# A nanobody against small ribosomal subunit protein bS18

The target was small ribosomal subunit protein bS18 from Actinomycetes.

Target sequence: MAPNPKGARKGVRTPRRKTNPLTARGITEVDWKDVTLLRTFISDRGKIRARRVTGLTGQQQRRVAVAIRNAREMALLPYPNSGRG

Starting nanobody, numbered sequentially along the chain: QVQLQESGGGLVQPGGSLRLSCAASGSTSGILSIGWYRQVPGKERELVATISKKGREVFADSARGRFTISRGNAKNTVYLQMNNLKPEDTAVYYCWSLDERQYTPDTWGQGTQVTVSS

Predicted structure:
Amino acid sequence: MAPNPKGARKGVRTPRRKTNPLTARGITEVDWKDVTLLRTFISDRGKIRARRVTGLTGQQQRRVAVAIRNAREMALLPYPNSGRG
Amino acid sequence: QVQLQESGGGLVQPGGSLRLSCAASGSTSGILSIGWYRQVPGKERELVATISKKGREVFADSARGRFTISRGNAKNTVYLQMNNLKPEDTAVYYCWSLDERQYTPDTWGQGTQVTVSS
Repeated sequence: MAPNPKGARKGVRTPRRKTNPLTARGITEVDWKDVTLLRTFISDRGKIRARRVTGLTGQQQRRVAVAIRNAREMALLPYPNSGRG
Repeated sequence: QVQLQESGGGLVQPGGSLRLSCAASGSTSGILSIGWYRQVPGKERELVATISKKGREVFADSARGRFTISRGNAKNTVYLQMNNLKPEDTAVYYCWSLDERQYTPDTWGQGTQVTVSS
């Protein structure tokens, strides 16, 4: 992990991840209405971030993906932008 | 492009009510949902309530039972009725919309201050 000065390019600083962000915050259930939380797991183009970036366990990643898809159906989060246009 | 115009913020006593409105104009045919987020200084913006093009309503847990959201008839105007207001509802309320067609799909209003003074 390179030093991460202010101004890192990705949405937030890439992990110096030694901690799972859900576990670090004590979050055991992922609520699809918690849009602020869910946005931290999607890219600027609306894609769900890969597990290596999120730092989640496989089970957590699957639960987050389900919550994000639910939020998309409820029109709270964008679908991936295919670059159409 | 979508523009959002908010109104209705202000100062109110605990237990009081306020009604916010948000009028969307411009290229509104692609709006999938419209509603409100709020931000308390030092915290991230959080969902308050939204209503989708199909009429589906979503409320944050903190708003359920106290706030209602509705849409004007053939207008792209959305109303947030906030009842039984508490000091913790004090925040800047931002109208928000999600558009299916745009590269950056979210549009935000300028924000309106709601203050619930004890």

Every structure and binding outcome here came from computation, not experiment.

## CDR3 and its neighbours

We begin with W to L at position 96, in the nanobody's CDR3. Predicted affinity decreased. The tryptophan had rested against target L76, whereas leucine found no lasting partner, and binder P105 also lost touch with target P78. Leucine was probably too small to fill the space. The starting design remained the current lead.

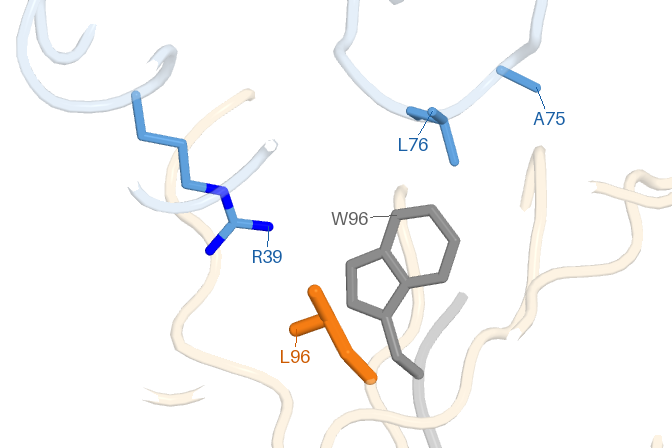
W to L at position 96 near target R39, A75 and L76, with the old side chain gray, the new one orange and target residues blue. In every panel, a dashed line is a polar contact in that particular model; the text follows the consensus of the predictions, so the two can differ.

Next came R to K at position 56 in CDR2, with L to N at 98 and D to T at 106 in CDR3. Predicted affinity increased, and all three changes were carried forward in the current lead.

K56 kept the arginine's contact with target M74 and added a hydrogen bond to the backbone of E73. N98 traded leucine's packing against target A75, L77 and P78 for hydrogen bonds to the backbone of A75 and L76, a job well suited to an amide. T106 gave up a salt bridge with target R39. Elsewhere, binder L32 settled against A75 and Q102 against G46, while S33, Y37 and P105 lost packing contacts. The new hydrogen bonds may have outweighed the losses, but no single change could be credited.

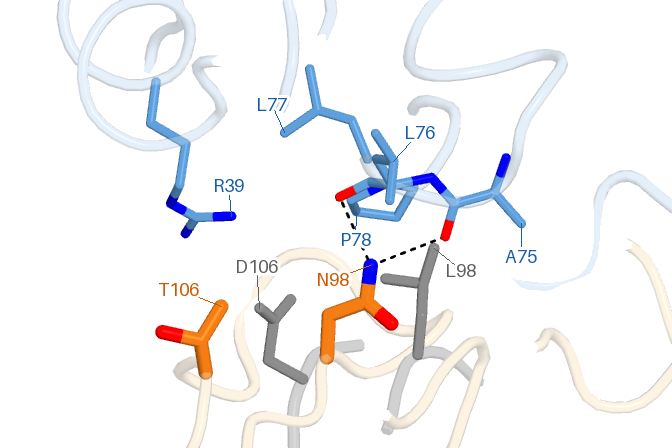
L to N at position 98 and D to T at 106, with target R39 and A75 through P78.

Another variant combined S to T at position 33 in CDR1, K to N at 56 and Y to L at 103 in CDR3. Predicted affinity fell sharply, and the model could not place the nanobody reliably. S33 and K56 had bonded to the target backbone at A75 and E73, and Y103 had lain against D44. With no trustworthy structure, the cause stayed open.

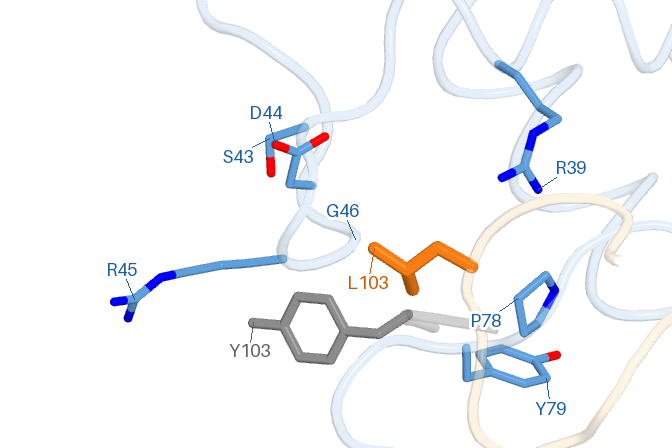
Y to L at position 103, overlaid on the earlier pose near target S43, D44 and R45.

With Y to P at position 103 alone, predicted affinity decreased. Proline only grazed target D44, and neighbouring binder Q102 lost its contact with G46. Removing the broad ring and constraining the backbone may both have loosened this part of the loop.

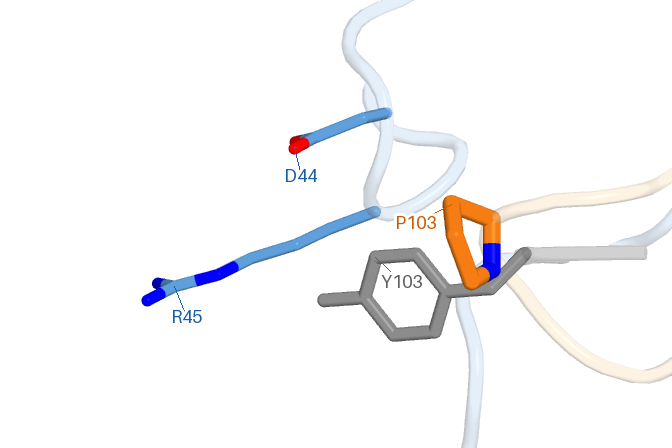
Y to P at position 103 beside target D44 and R45.

Then came S to P at position 52 and F to Y at 59, both in CDR2, with N to S at 98. Predicted affinity dropped steeply, leaving no dependable pose. S52 and F59 had only brushed target A75 and K33. Serine might have been too short to reproduce N98's hydrogen bonds, though proline could also have distorted CDR2.

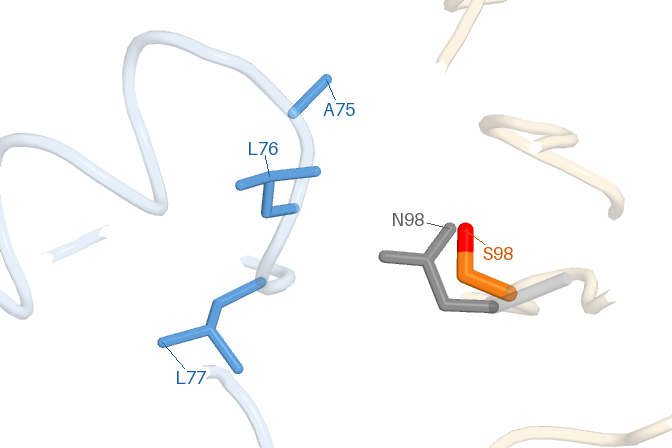
N to S at position 98, overlaid on the earlier pose near target A75, L76 and L77.

## The loops around target G46 and P78

L to A at position 32 in CDR1, K to R at 56 and Q to L at 102 together produced a large decrease in predicted affinity. The binding geometry became uncertain. L32 had covered target A75 and P78, K56 had engaged E73 and M74, and Q102 had lain along R45 and G46. Any of these contacts could have suffered.

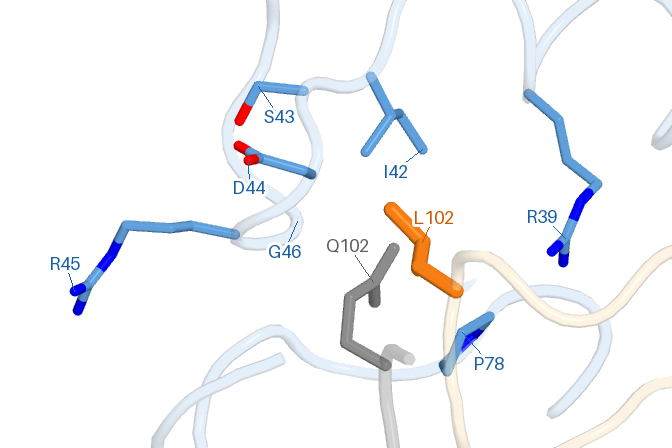
Q to L at position 102 near target R39, I42 through G46, and P78.

Within CDR3, R to K at position 101, Q to H at 102 and Y to R at 103 also lowered predicted affinity greatly. No convincing complex emerged. R101 had lacked a regular partner, but its two neighbours had packed along target D44 to G46. Offering a positive charge to D44 was evidently not enough in this combination.

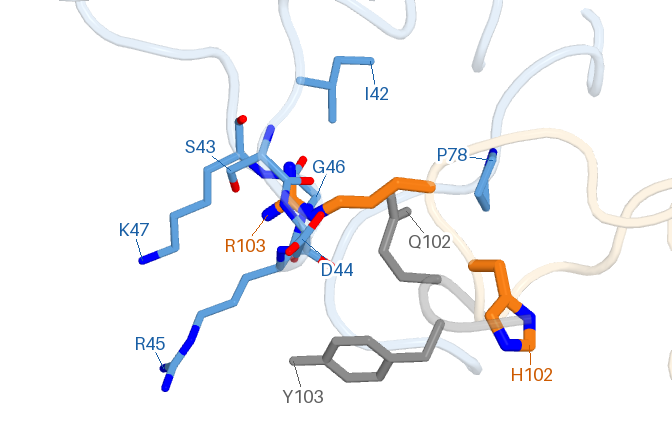
Q to H at position 102 and Y to R at 103, overlaid on the earlier pose near target I42 through K47.

A single change, L to Y at position 32, sent predicted affinity far down. The pose was unreliable, so we can only infer that a larger ring with a polar tip fitted poorly where leucine had met the small, nonpolar target residues A75 and P78.

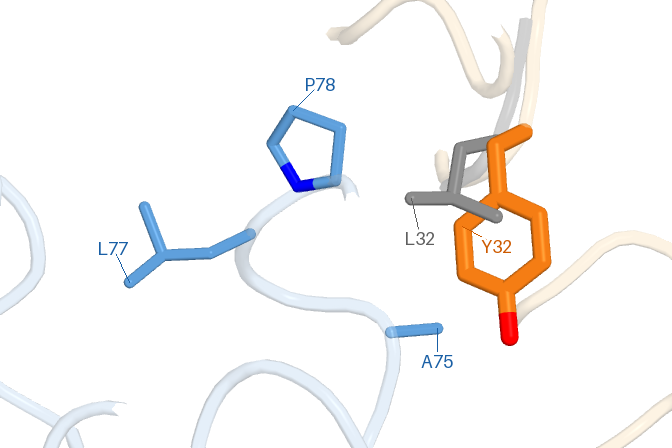
L to Y at position 32, overlaid on the earlier pose near target A75, L77 and P78.

## CDR2 and the patch around target M74

The next variant carried V to P at position 58 in CDR2, N to E at 98 and R to P at 101. Predicted affinity decreased dramatically, with no settled placement. V58 had nestled against target W32, K33 and M74. The prolines could have reshaped the loops, and glutamate cannot donate hydrogen bonds as N98's amide can.

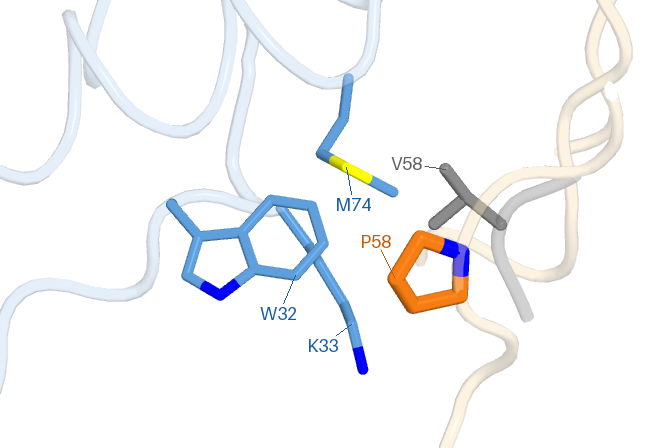
V to P at position 58, overlaid on the earlier pose near target W32, K33 and M74.

V to M at position 58, by itself, caused a steep fall in predicted affinity. The model found no credible arrangement. Methionine is also hydrophobic, so the patch at target W32 and M74 seemed to favor valine's compact shape in particular.

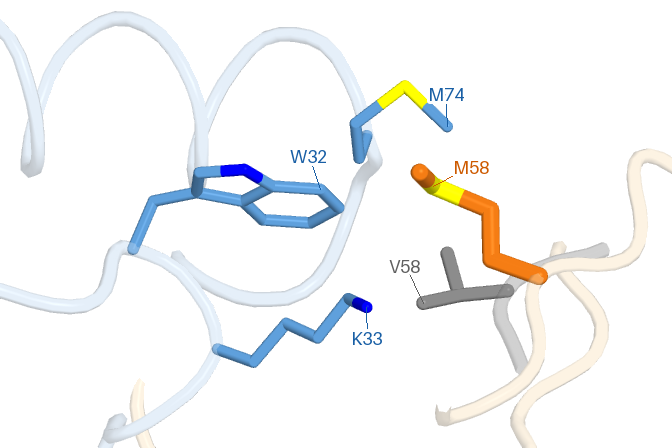
V to M at position 58, overlaid on the earlier pose beside target W32, K33 and M74.

For S to V at position 33, K to Y at 56 and Y to E at 103, predicted affinity was far lower. The pose was again doubtful. Valine removed the hydroxyl available to target A75, tyrosine replaced the flexible lysine beside E73, and glutamate risked repulsion from D44. These possibilities could not be separated.

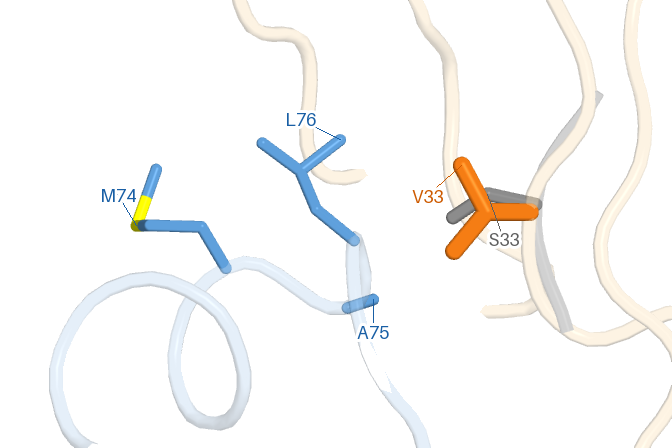
S to V at position 33, overlaid on the earlier pose near target M74, A75 and L76.

Changing F to E at position 59 decreased predicted affinity severely and left the complex ill-defined. Phenylalanine had hardly reached target K33, so the contacts did not explain this. The ring may have supported the nanobody's own structure.

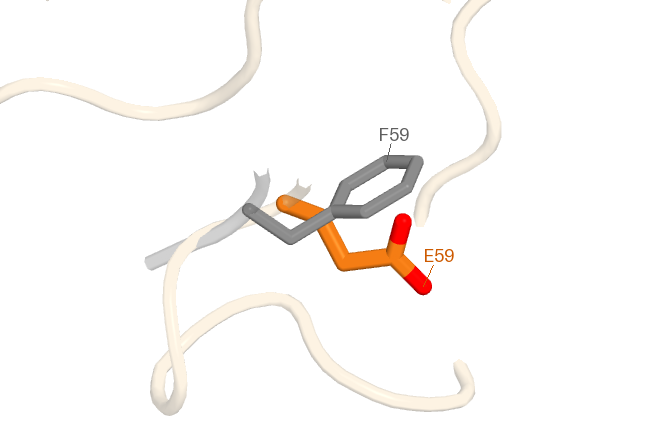
F to E at position 59, overlaid on the earlier pose, with no target residue close enough to draw.

V to Q at position 58, E to I at 100 in CDR3 and Y to N at 103 brought another large loss of predicted affinity. No reliable structure resulted. E100 had merely skimmed target P78 and Y79, so likelier causes were a polar group facing W32 and M74, or the missing ring at D44.

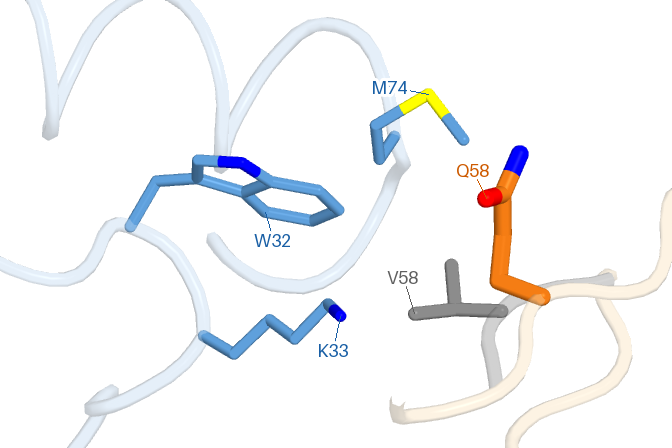
V to Q at position 58, overlaid on the earlier pose near target W32, K33 and M74.

## Around target A75 and R39

We turn to L to A at position 32, S to W at 33 and N to D at 98. Predicted affinity plunged, and the nanobody had no clear position. All three original residues had touched target A75. Alanine offered less surface, tryptophan added considerable bulk, and aspartate lacked the amide's hydrogen-bond donor.

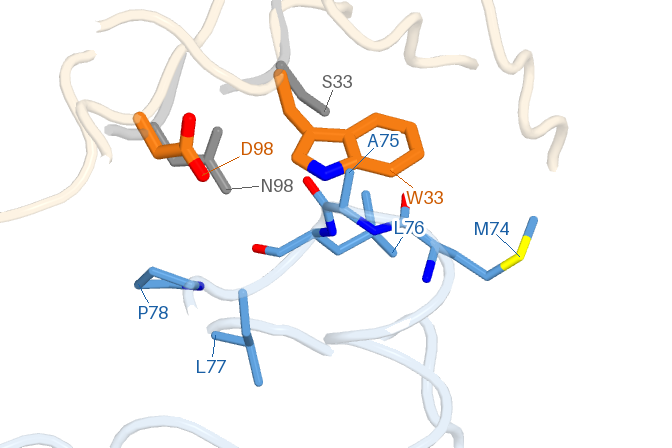
N to D at position 98 and S to W at 33, overlaid on the earlier pose near target M74 through P78.

S to W at position 33 returned, now with K to V at 56 and Q to L at 102. The decrease in predicted affinity was large, and the placement untrustworthy. Neither tryptophan nor valine seemed likely to preserve the bonds to target A75 and E73, while leucine removed a polar group beside G46.

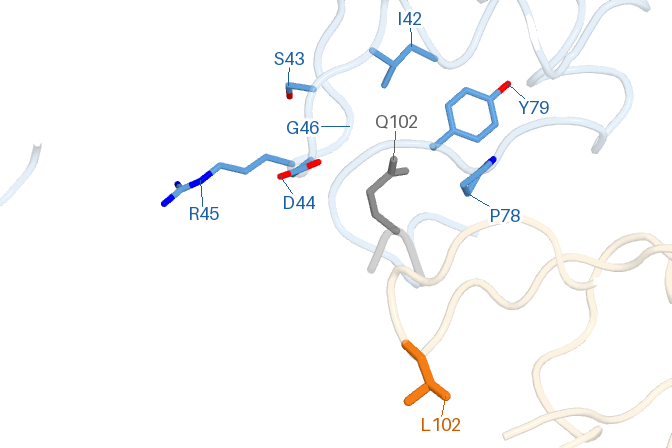
Q to L at position 102, overlaid on the earlier pose near target I42 through G46, P78 and Y79.

On its own, Q to Y at position 102 cut predicted affinity drastically. Without a firm pose, one reading was that a rigid ring could not follow target R45 and G46 as the slender glutamine had.

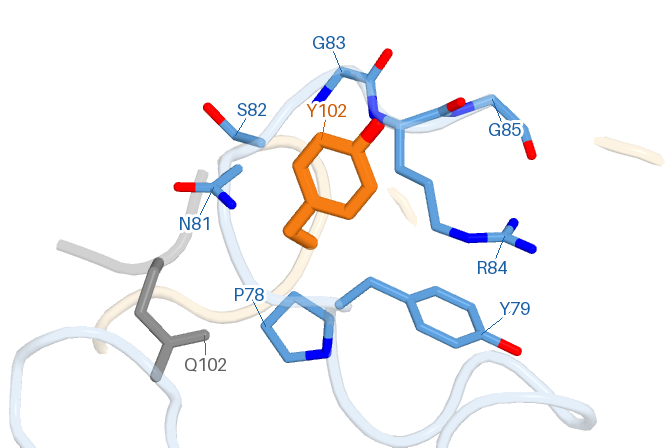
Q to Y at position 102, overlaid on the earlier pose near target P78, Y79 and N81 through G85.

S to T at position 33 was then tried alone, and predicted affinity decreased greatly. The model could not settle on a complex. Threonine keeps a hydroxyl, but its extra methyl may have crowded the approach to the backbone of target A75. This change could by itself have accounted for the loss in the earlier combination containing it.

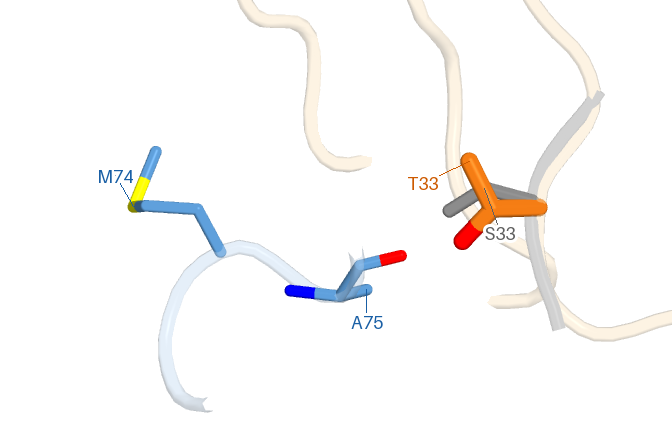
S to T at position 33, overlaid on the earlier pose beside target M74 and A75.

With V to T at position 58, F to Y at 59 and R to H at 101, predicted affinity fell heavily. The arrangement was uncertain here too. Threonine resembles valine in shape but would bring a hydroxyl to target W32 and M74. The other positions had made little or no contact, though their changes could not be cleared.

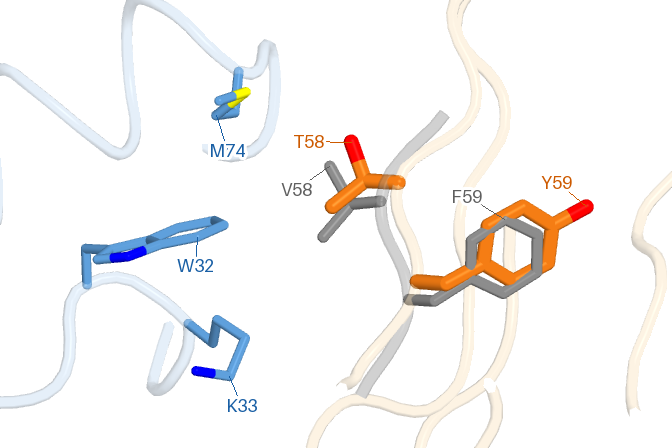
V to T at position 58 and F to Y at 59, with target W32, K33 and M74.

T to R at position 104, in CDR3, increased predicted affinity, and this variant became the current lead. Threonine had held no steady contact. Now the binder's backbone at both R104 and Q102 formed hydrogen bonds to target R39, suggesting a repositioned loop rather than a direct grip by the arginine side chain.

Binder W96 also gained contact with target V35, framework Y37 bonded to the backbone of K33, and framework R64 no longer sat near K33's like charge. K56 lost its bond to E73, which therefore appeared dispensable here.

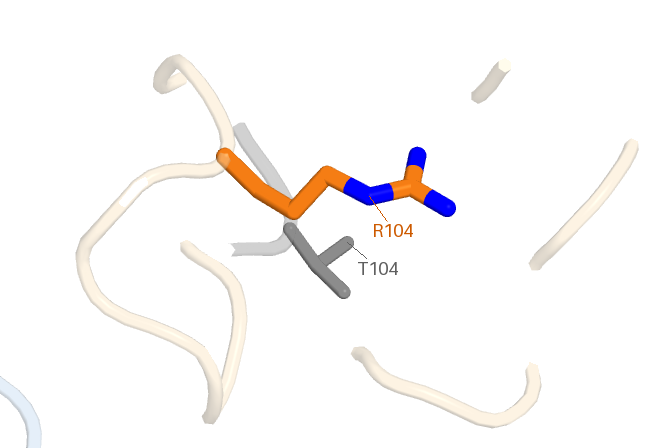
T to R at position 104, with no target residue close enough to draw.

## What the predictions favor

That variant was the best overall, carrying K56, N98, R104 and T106. Its predicted affinity was far above that of the start, although the modelled interface was only moderately certain.

Final nanobody: QVQLQESGGGLVQPGGSLRLSCAASGSTSGILSIGWYRQVPGKERELVATISKKGKEVFADSARGRFTISRGNAKNTVYLQMNNLKPEDTAVYYCWSNDERQYRPTTWGQGTQVTVSS

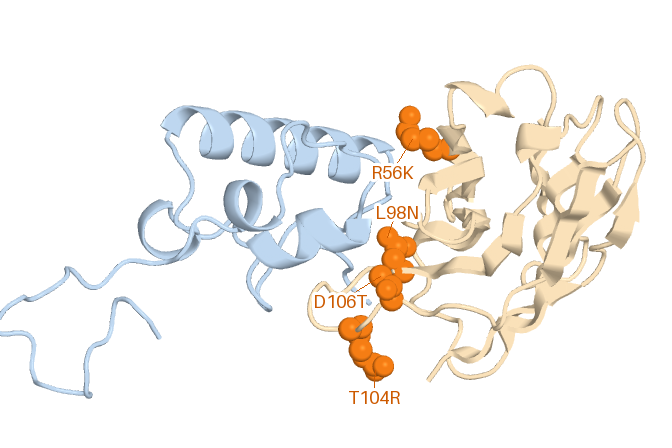
The whole final complex, with the target pale blue, the binder pale orange and side chains that differ from the start as orange spheres.

The predictions favored closely fitted packing over the target's nonpolar surface: large, aromatic W96 against V35 and L76, compact V58 against W32 and M74, and aliphatic L32 against A75 and P78. Binder L47 and T50 added cover at L76, and K56 at M74.

They also favored small polar side chains, S33 and N98, bonding to the target backbone at A75 and L76. In CDR3, slender Q102 and aromatic Y103 lay along the target loop around D44, while R104 accompanied backbone bonding to R39. Support for K56, N98 and T106 came only as a group.

The single changes to avoid, by these predictions, were leucine at 96, proline at 103, tyrosine at 32 or 102, methionine at 58, threonine at 33 and glutamate at 59. Even conservative replacements could cost much of the predicted affinity, so this target appeared to need the right shape as well as the right chemistry.